Side-chain swaps in a nanobody against a GK1464-like protein

The surface covered by this nanobody lay on a GK1464-like domain-containing protein from Bacillales. It combined a helical face bearing both charged and nonpolar side chains, a hydrophobic patch built largely from strand residues, and several neighboring loops. Nothing was tested at the bench, so all structures and effects on binding described here were computed predictions.

Target sequence: MEYIPYEELKNDMNQHLKELMMKYNLEDIGIYEEEGAGDTYYLGYTVRKDGKIYMVNMPYKKDHHGGLALQHQDWTIQEEDGESKGFKNLEAVFTHINQH

Starting nanobody: EVQLVESGGGLVQPGGSLRLSCAASGFSLITYTVGWFRQAPGQEREFVALINVLNGKTDYSDSARGRFTISRDNAKNTVYLQMNSLKPEDTGVYFCAAVLWADSTSEEEYAYWGQGTQVTVSS

Here is the predicted structure of the unmutated complex.
């Protein structure tokens, strides 16, 4: 498990927002982040698609030096009616969003 | 400018080894999965190996498993494919490719592609 500086990861994710918006035909996209319990930190995207807002994110482990580590890519989709888990990649996430 | 550049191909005898490199410029690989694909003359391009650069997770085709090792060096923004115990059937053009936030063995999901490097294993 390899830790990357939190700001480096966020800066990289910011650089890809337009690419993701165009690829998945999103109305808007931004960074989603939230501190979790213990060492858990949630990072991902807030997206608008077909007038609805979704938070798509994954849990990272945060170390005491501001580093984040991802064990495996497992996305959660949070929406008004609840959440769906277990998406292995963004294609699966947006396939689900487009079908539901 | 965004580029993937392969290197390290060449001619090798059966049982030999080669190390391929895939260096990215103009973008960071950290949130990408990098895959290696190969194509022999008259054949469809096939998946060889992938690595999720962020967490280091790997996957291999059946023909590569146990002989090839994919690895990364984030400081150099480079992914490597170490190929050992090479066989004539490994001959082909090897391509590296990158896709954002996806772990896929399907070539059509990859957005960025290198030009390829020739590997020839002659008996």
């Amino acid at each position: 498990m390899e830790y990357i500086p939190y700001e480096e990861l966020k800066n990289d994710m910011n650089q890809h927002l337009k690419e993701l918006m165009m690829k998945y035909n999103l109305e808007d996209i931004g960074i989603y982040e939230e501190e979790g319990a213990g060492d858990t930190y949630y990072l991902g995207y807030t997206v608008r698609k077909d007038g609805k807002i979704y938070m798509v994110n994954m849990p990272y482990k945060k170390d005491h030096h501001g580093g984040l580590a991802l064990q495996h890519q497992d996305w959660t989709i949070q929406e008004e009616d609840g959440e769906s888990k277990g998406f292995k990649n963004l294609e699966a996430v947006f396939t689900h969003i487009n079908q539901h | 400018e965004v580029q993937l550049v392969e290197s390290g191909g060449g001619l090798v005898q059966p049982g030999g080894s080669l190390r391929l490199s895939c260096a990215a410029s103009g973008f960071s690989l950290i949130t990408y999965t990098v895959g290696w694909f190969r194509q022999a003359p008259g054949q469809e391009r096939e998946f060889v190996a992938l690595i999720n650069v962020l967490n280091g997770k790997t996957d291999y085709s059946d023909s590569a498993r146990g002989r090839f090792t994919i690895s990364r060096d984030n400081a150099k923004n480079t992914v490597y494919l170490q190929m050992n115990s090479l066989k004539p059937e490994d001959t082909g053009v090897y391509f590296c490719a990158a896709v954002l936030w996806a772990d896929s063995t399907s070539e059509e999901e990859y957005a960025y592609w290198g030009q390829g490097t020739q590997v020839t294993v002659s008996s």

Residues were numbered sequentially along each chain, without an antibody numbering scheme. In the binder's first recognition loop, CDR1, Ile30, Thr31 and Tyr32 faced the target's N-terminal region. Leu54 and Asn55 of CDR2 met target Leu70, while in CDR3 Leu100 lay against the helix and Trp101 covered the hydrophobic patch. Each candidate was compared with the parent sequence, meaning the best design up to that point, and its swaps were kept only if it ranked higher.

1. Serine in place of Asp103, arginine in place of Glu109 and lysine in place of Tyr112, all in CDR3, were together predicted to be severely damaging. Asp103 had only grazed target Gln73 and Tyr112 target Glu19, while Glu109 had no lasting partner. The candidate could not be placed reliably on the target. The shift toward positive charge may have mattered, but no single swap could be blamed.

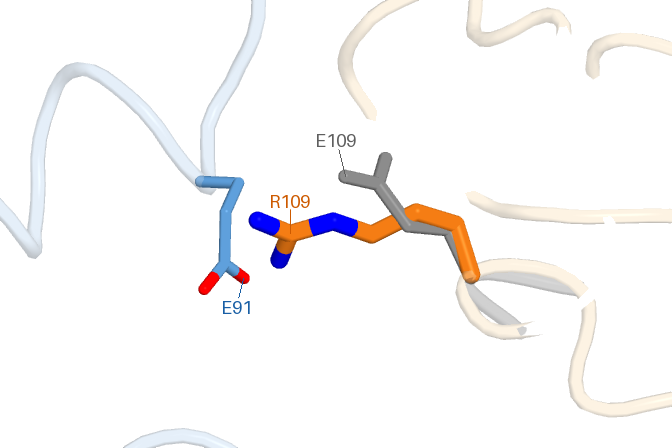
Arginine in place of Glu109, overlaid on the parent's pose near target Glu91, with the old side chain gray, the new one orange and target residues blue. The close-ups each come from a single predicted structure, whose polar contacts are dashed; the discussion ignores those that don't recur across predictions.

2. With glycine in place of Asn55 in CDR2, the candidate ranked lower. Asparagine had rested against target Leu70 and hydrogen-bonded to the backbone of target Gln71, and without it the binding geometry became uncertain. Glycine lacks a side chain and loosens a loop, either of which could have contributed.

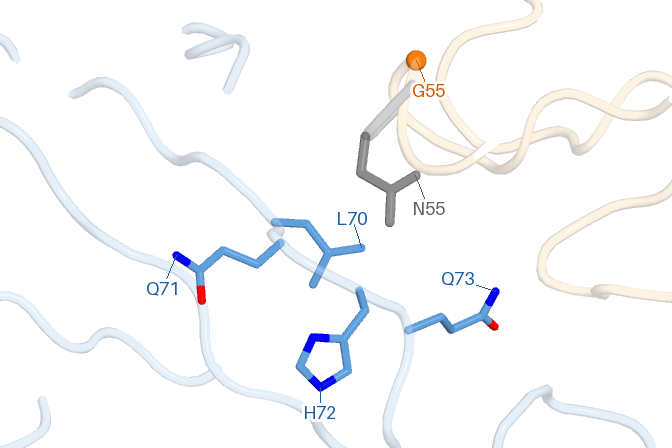
Glycine in place of Asn55, beside target Leu70, Gln71, His72 and Gln73.

3. Methionine in place of Leu54, also in CDR2, was expected to hurt. Leucine had nestled against target Tyr60 and Leu70, whereas methionine gave no dependable model of the complex. Both are hydrophobic, so the site seemed to prefer leucine's compact, branched shape to a longer, more flexible chain.

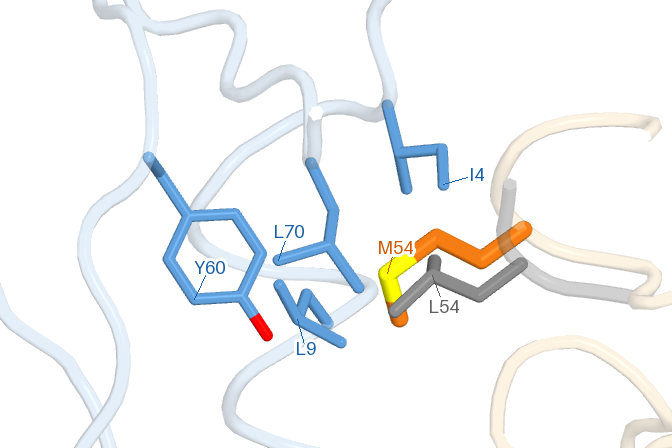
Methionine in place of Leu54, among target Ile4, Leu9, Tyr60 and Leu70.

4. The candidate with asparagine in place of Trp101 in CDR3 was expected to be a much weaker binder. Tryptophan had lain against target Met13, Tyr45, Met58, Trp75 and Leu90, with a hydrogen bond to Tyr45 and a main-chain hydrogen bond with Leu90. No convincing arrangement emerged after the swap, probably because a small polar amide could not cover so broad a hydrophobic patch.

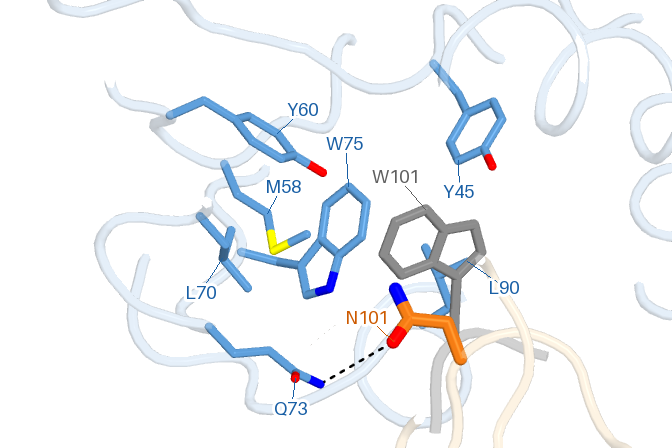
Asparagine in place of Trp101, with target residues including Tyr45, Met58, Trp75 and Leu90.

5. Leucine in place of Thr31 in CDR1 was predicted to be tolerated, without any gain. Threonine's hydrogen bond to target Asp12 gave way to packing against Asp12 and Met13 on the helix. The added nonpolar contact may have roughly repaid the lost bond, and the parent sequence kept threonine.

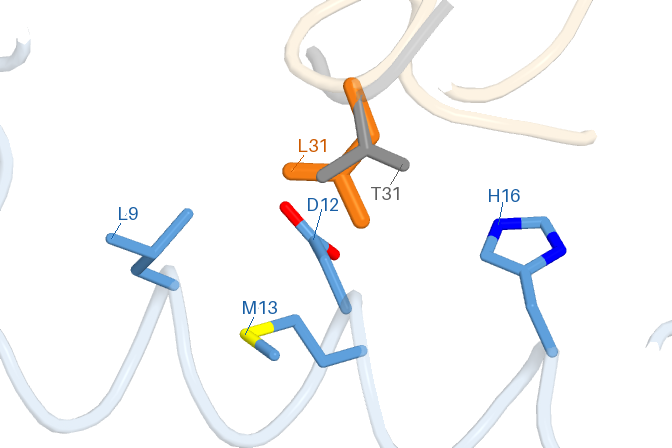
Leucine in place of Thr31, facing target Leu9, Asp12, Met13 and His16.

6. Phenylalanine in place of Asn55 was computed to be highly unfavorable. Where asparagine had met target Leu70 and the Gln71 backbone, the new contacts could not be established. A bulky, wholly nonpolar ring was probably a poor match for the polar groups of this target loop.

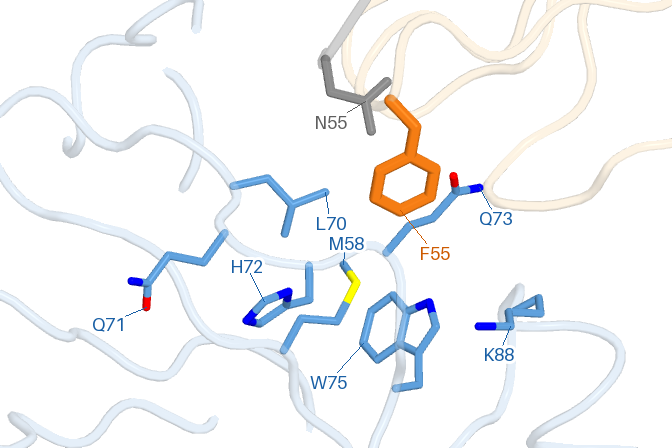
Phenylalanine in place of Asn55, with target residues including Leu70, Gln71, Gln73 and Trp75.

7. Glutamine in place of Asn55 ranked about level with the parent sequence and was not kept. It still reached target Leu70 but lacked the hydrogen bond to Gln71, suggesting that this bond was dispensable. Elsewhere, binder Ile30 gained contact with target Glu8, and binder Trp101 lost its main-chain bond with target Leu90.

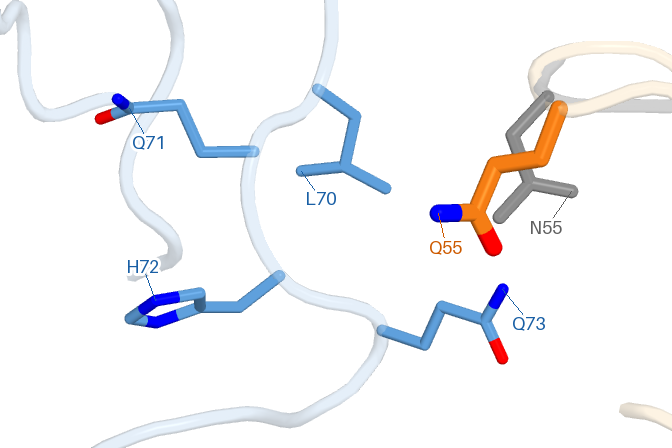
Glutamine in place of Asn55, alongside target Leu70 through Gln73.

8. Threonine in place of Asp103 in CDR3 was predicted to be damaging. Aspartate had merely brushed target Gln73, and the candidate's position on the target was unresolved, so the contacts did not explain the result. Aspartate's charge or its influence on loop shape might have been involved.

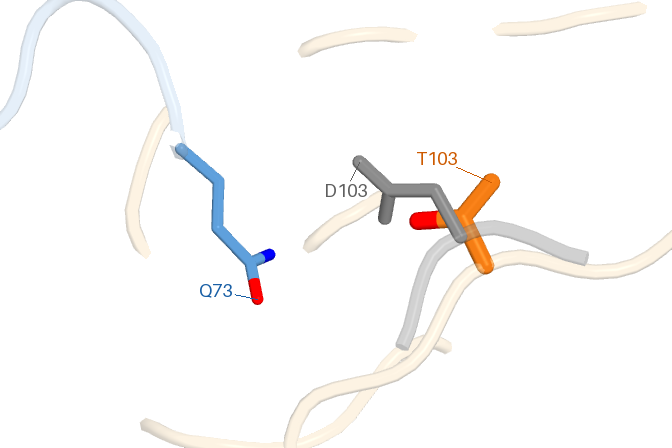
Threonine in place of Asp103, near target Gln73.

9. Histidine in place of Asn55 was expected neither to help nor to hurt. It preserved both the contact with target Leu70 and the bond to the Gln71 backbone. Binder Thr31 and Asn52 gained hydrogen bonds to target His16 and Gln73, respectively, and binder Leu54 reached target Leu9. Asparagine stayed, but the tolerance of glutamine and histidine, unlike glycine and phenylalanine, suggested a preference for a polar side chain here.

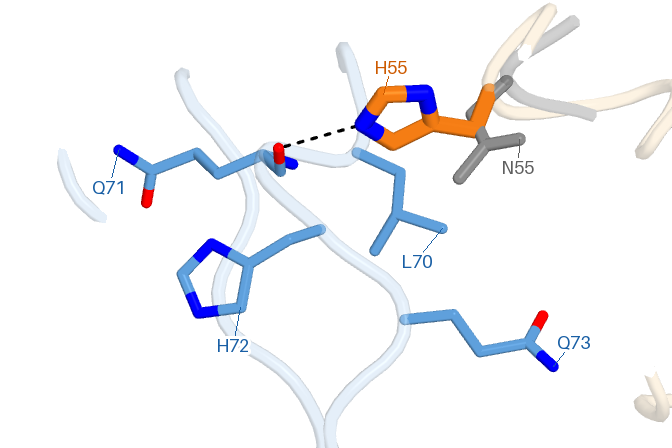
Histidine in place of Asn55, next to target Leu70, Gln71, His72 and Gln73.

10. With tryptophan in place of Leu54, the candidate ranked far lower. Leucine's fit against target Tyr60 and Leu70 was replaced by a poorly defined complex. The double ring was probably too large for the space, despite being hydrophobic.

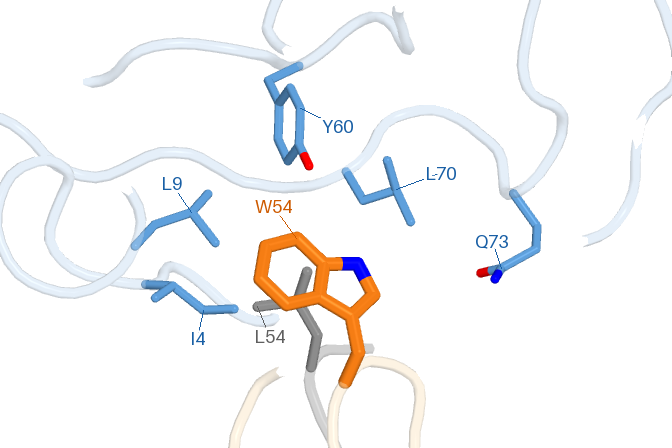
Tryptophan in place of Leu54, among target Ile4, Leu9, Tyr60, Leu70 and Gln73.

11. Tyrosine in place of Ile30 in CDR1 was computed to be about neutral. It retained isoleucine's contact with target Ile4 and also lay against target Glu8, forming a hydrogen bond with it. That bond may have gained little over bonding to water, and the swap was not carried forward.

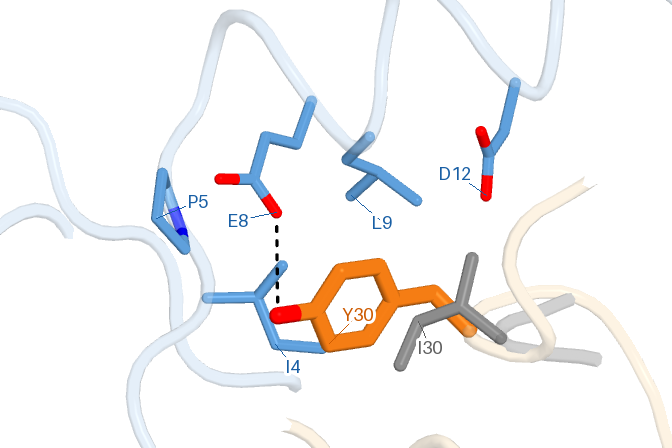
Tyrosine in place of Ile30, with target Ile4, Pro5, Glu8, Leu9 and Asp12.

12. Asparagine in place of Leu54 was expected to hurt greatly. The model could not settle how this candidate sat on the target. Asparagine is near leucine in size but polar, so the result suggested that target Tyr60 and Leu70 called for a nonpolar partner as well as a well-shaped one.

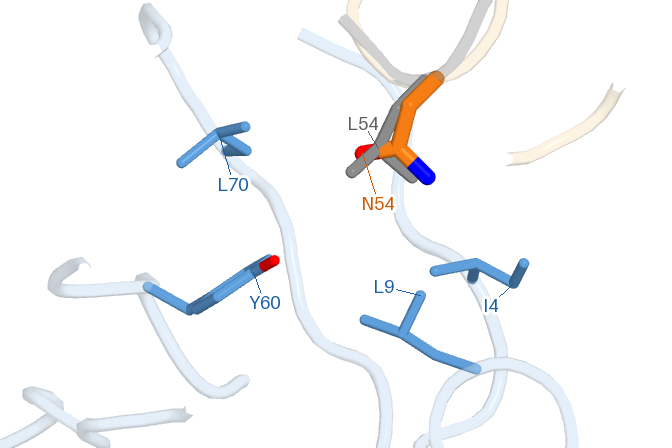
Asparagine in place of Leu54, overlaid on the parent's pose beside target Ile4, Leu9, Tyr60 and Leu70.

13. A candidate combining methionine in place of Leu54, tyrosine in place of Ala102 and asparagine in place of Tyr112 was expected to be a far weaker binder. Leu54 had leaned on target Tyr60 and Leu70, while in CDR3 Ala102 had skimmed target Gln73 and Asn89, and Tyr112 target Glu19. No trustworthy placement was found. Methionine alone had cost less, so the CDR3 swaps probably added harm, though their shares could not be separated.

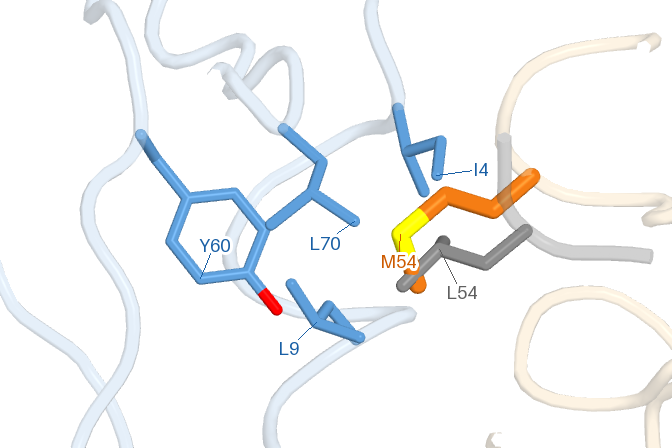
Methionine in place of Leu54, shown with target Ile4, Leu9, Tyr60 and Leu70.

14. Glutamine in place of Tyr32 in CDR1 ranked higher, and this candidate became the parent sequence. Tyrosine had rested on target His16 and hydrogen-bonded to Glu19, whereas glutamine made only glancing contact with His16. Binder Ile30 shifted from target Ile4 to Glu8, and binder Thr31 settled against target Asp12. Glutamine's own contacts did not explain the gain, but removing the ring may have let CDR1 sit better along the helix.

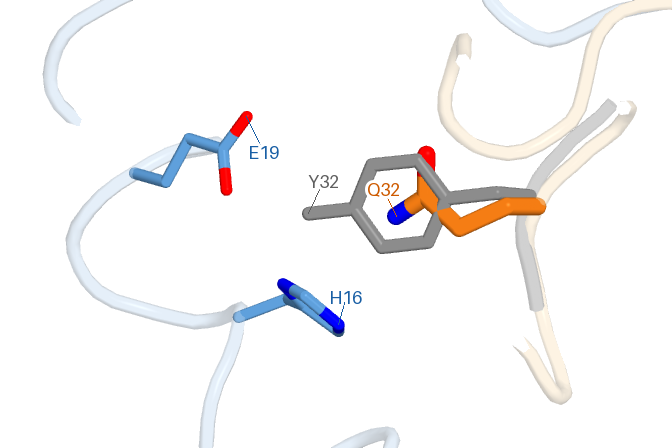
Glutamine in place of Tyr32, opposite target His16 and Glu19.

15. Serine in place of Ala102 in CDR3 was predicted to be advantageous and was kept alongside Gln32. Like alanine, it made only faint contact with target Gln73 and Asn89. Binder Ile30 regained target Ile4, while binder Ser28 lost a hydrogen bond to target Asp12. A small hydroxyl may have suited the polar surroundings, but the contacts gave no clear reason.

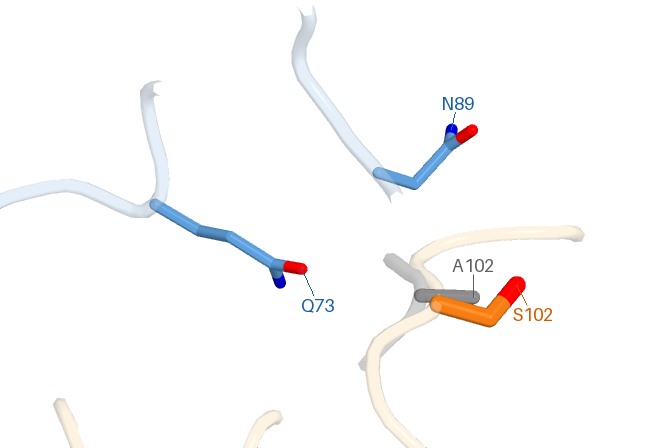
Serine in place of Ala102, near target Gln73 and Asn89.

16. Aspartate in place of Ala111 in CDR3 was expected to help, and it joined the parent sequence. Alanine had made no consistent contact, but aspartate formed a salt bridge with target Lys23, which apparently outweighed repulsion from nearby target Glu19. Binder Tyr112 also came to rest against Glu19, while binder Thr31 lost its packing against target Asp12.

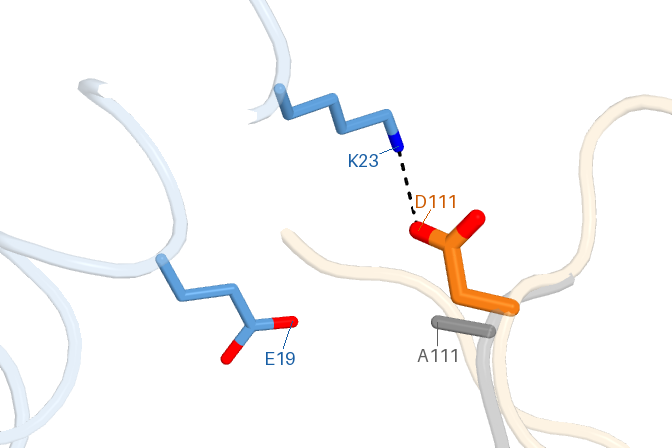
Aspartate in place of Ala111, beside target Glu19 and Lys23.

17. Threonine in place of Ser28, glutamate in place of Asn52 and isoleucine in place of Leu100 were together computed to be favorable, and all were kept. In CDR1, Ser28 had only skirted target Asp12 and His16, whereas threonine hydrogen-bonded to Asp12 and Gln15, with backbone bonds to Gln15 and His16. In CDR2, glutamate turned a marginal contact with target Gln73 into a hydrogen bond. In CDR3, isoleucine covered target His16 and Leu20 as leucine had. The backbones of binder Ile30 and Thr31 also bonded to target Asp12, and Thr31 regained its packing there, while binder Asn55 drew away from target Leu70. The richer hydrogen bonding was a plausible cause, but no swap was tested alone.

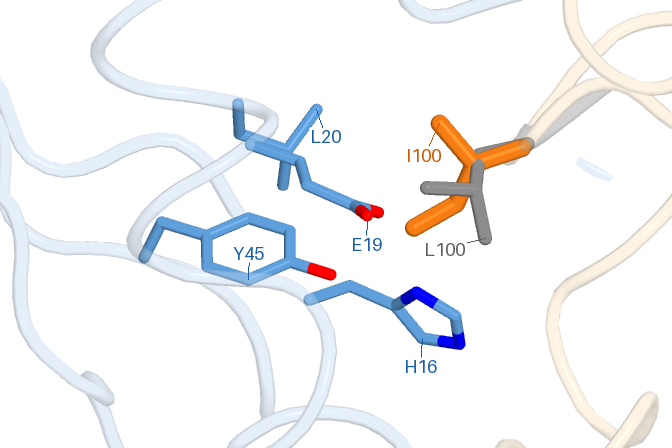
Isoleucine in place of Leu100, with target His16, Glu19, Leu20 and Tyr45.

Candidate 17 was the best design overall and ranked far higher than the start, with a confidently predicted interface. It carried Thr28, Gln32, Glu52, Ile100, Ser102 and Asp111.

Final nanobody: EVQLVESGGGLVQPGGSLRLSCAASGFTLITQTVGWFRQAPGQEREFVALIEVLNGKTDYSDSARGRFTISRDNAKNTVYLQMNSLKPEDTGVYFCAAVIWSDSTSEEEYDYWGQGTQVTVSS

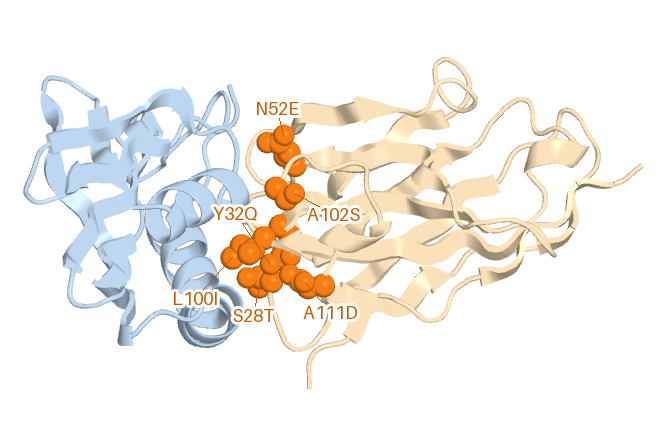
The whole final complex, with the target pale blue, the binder pale orange and the side chains that differ from the start as orange spheres.

For this target, the predictions favored hydrophobic anchors surrounded by polar contacts. The clearest anchors were the binder's large aromatic Trp101, over target Tyr45, Met58, Trp75 and Leu90, and its branched Leu54, among target Ile4, Leu9, Tyr60 and Leu70. Aliphatic side chains at binder positions 30 and 100 extended the packing. Around them, the favored design had Thr28 and the CDR1 backbone hydrogen-bonded to the target helix, Glu52 bonded to target Gln73, and salt bridges from Asp111 to target Lys23 and from framework Arg72 to target Glu2.

Elsewhere in the binder, the predictions preferred glutamine to tyrosine at 32, serine to alanine at 102, a polar side chain at 55, and aspartate at 103, which ended up bonded to target Asn89. They argued against a small polar residue at 101, a more flexible, bulkier or polar one at 54, glycine or phenylalanine at 55, and threonine at 103.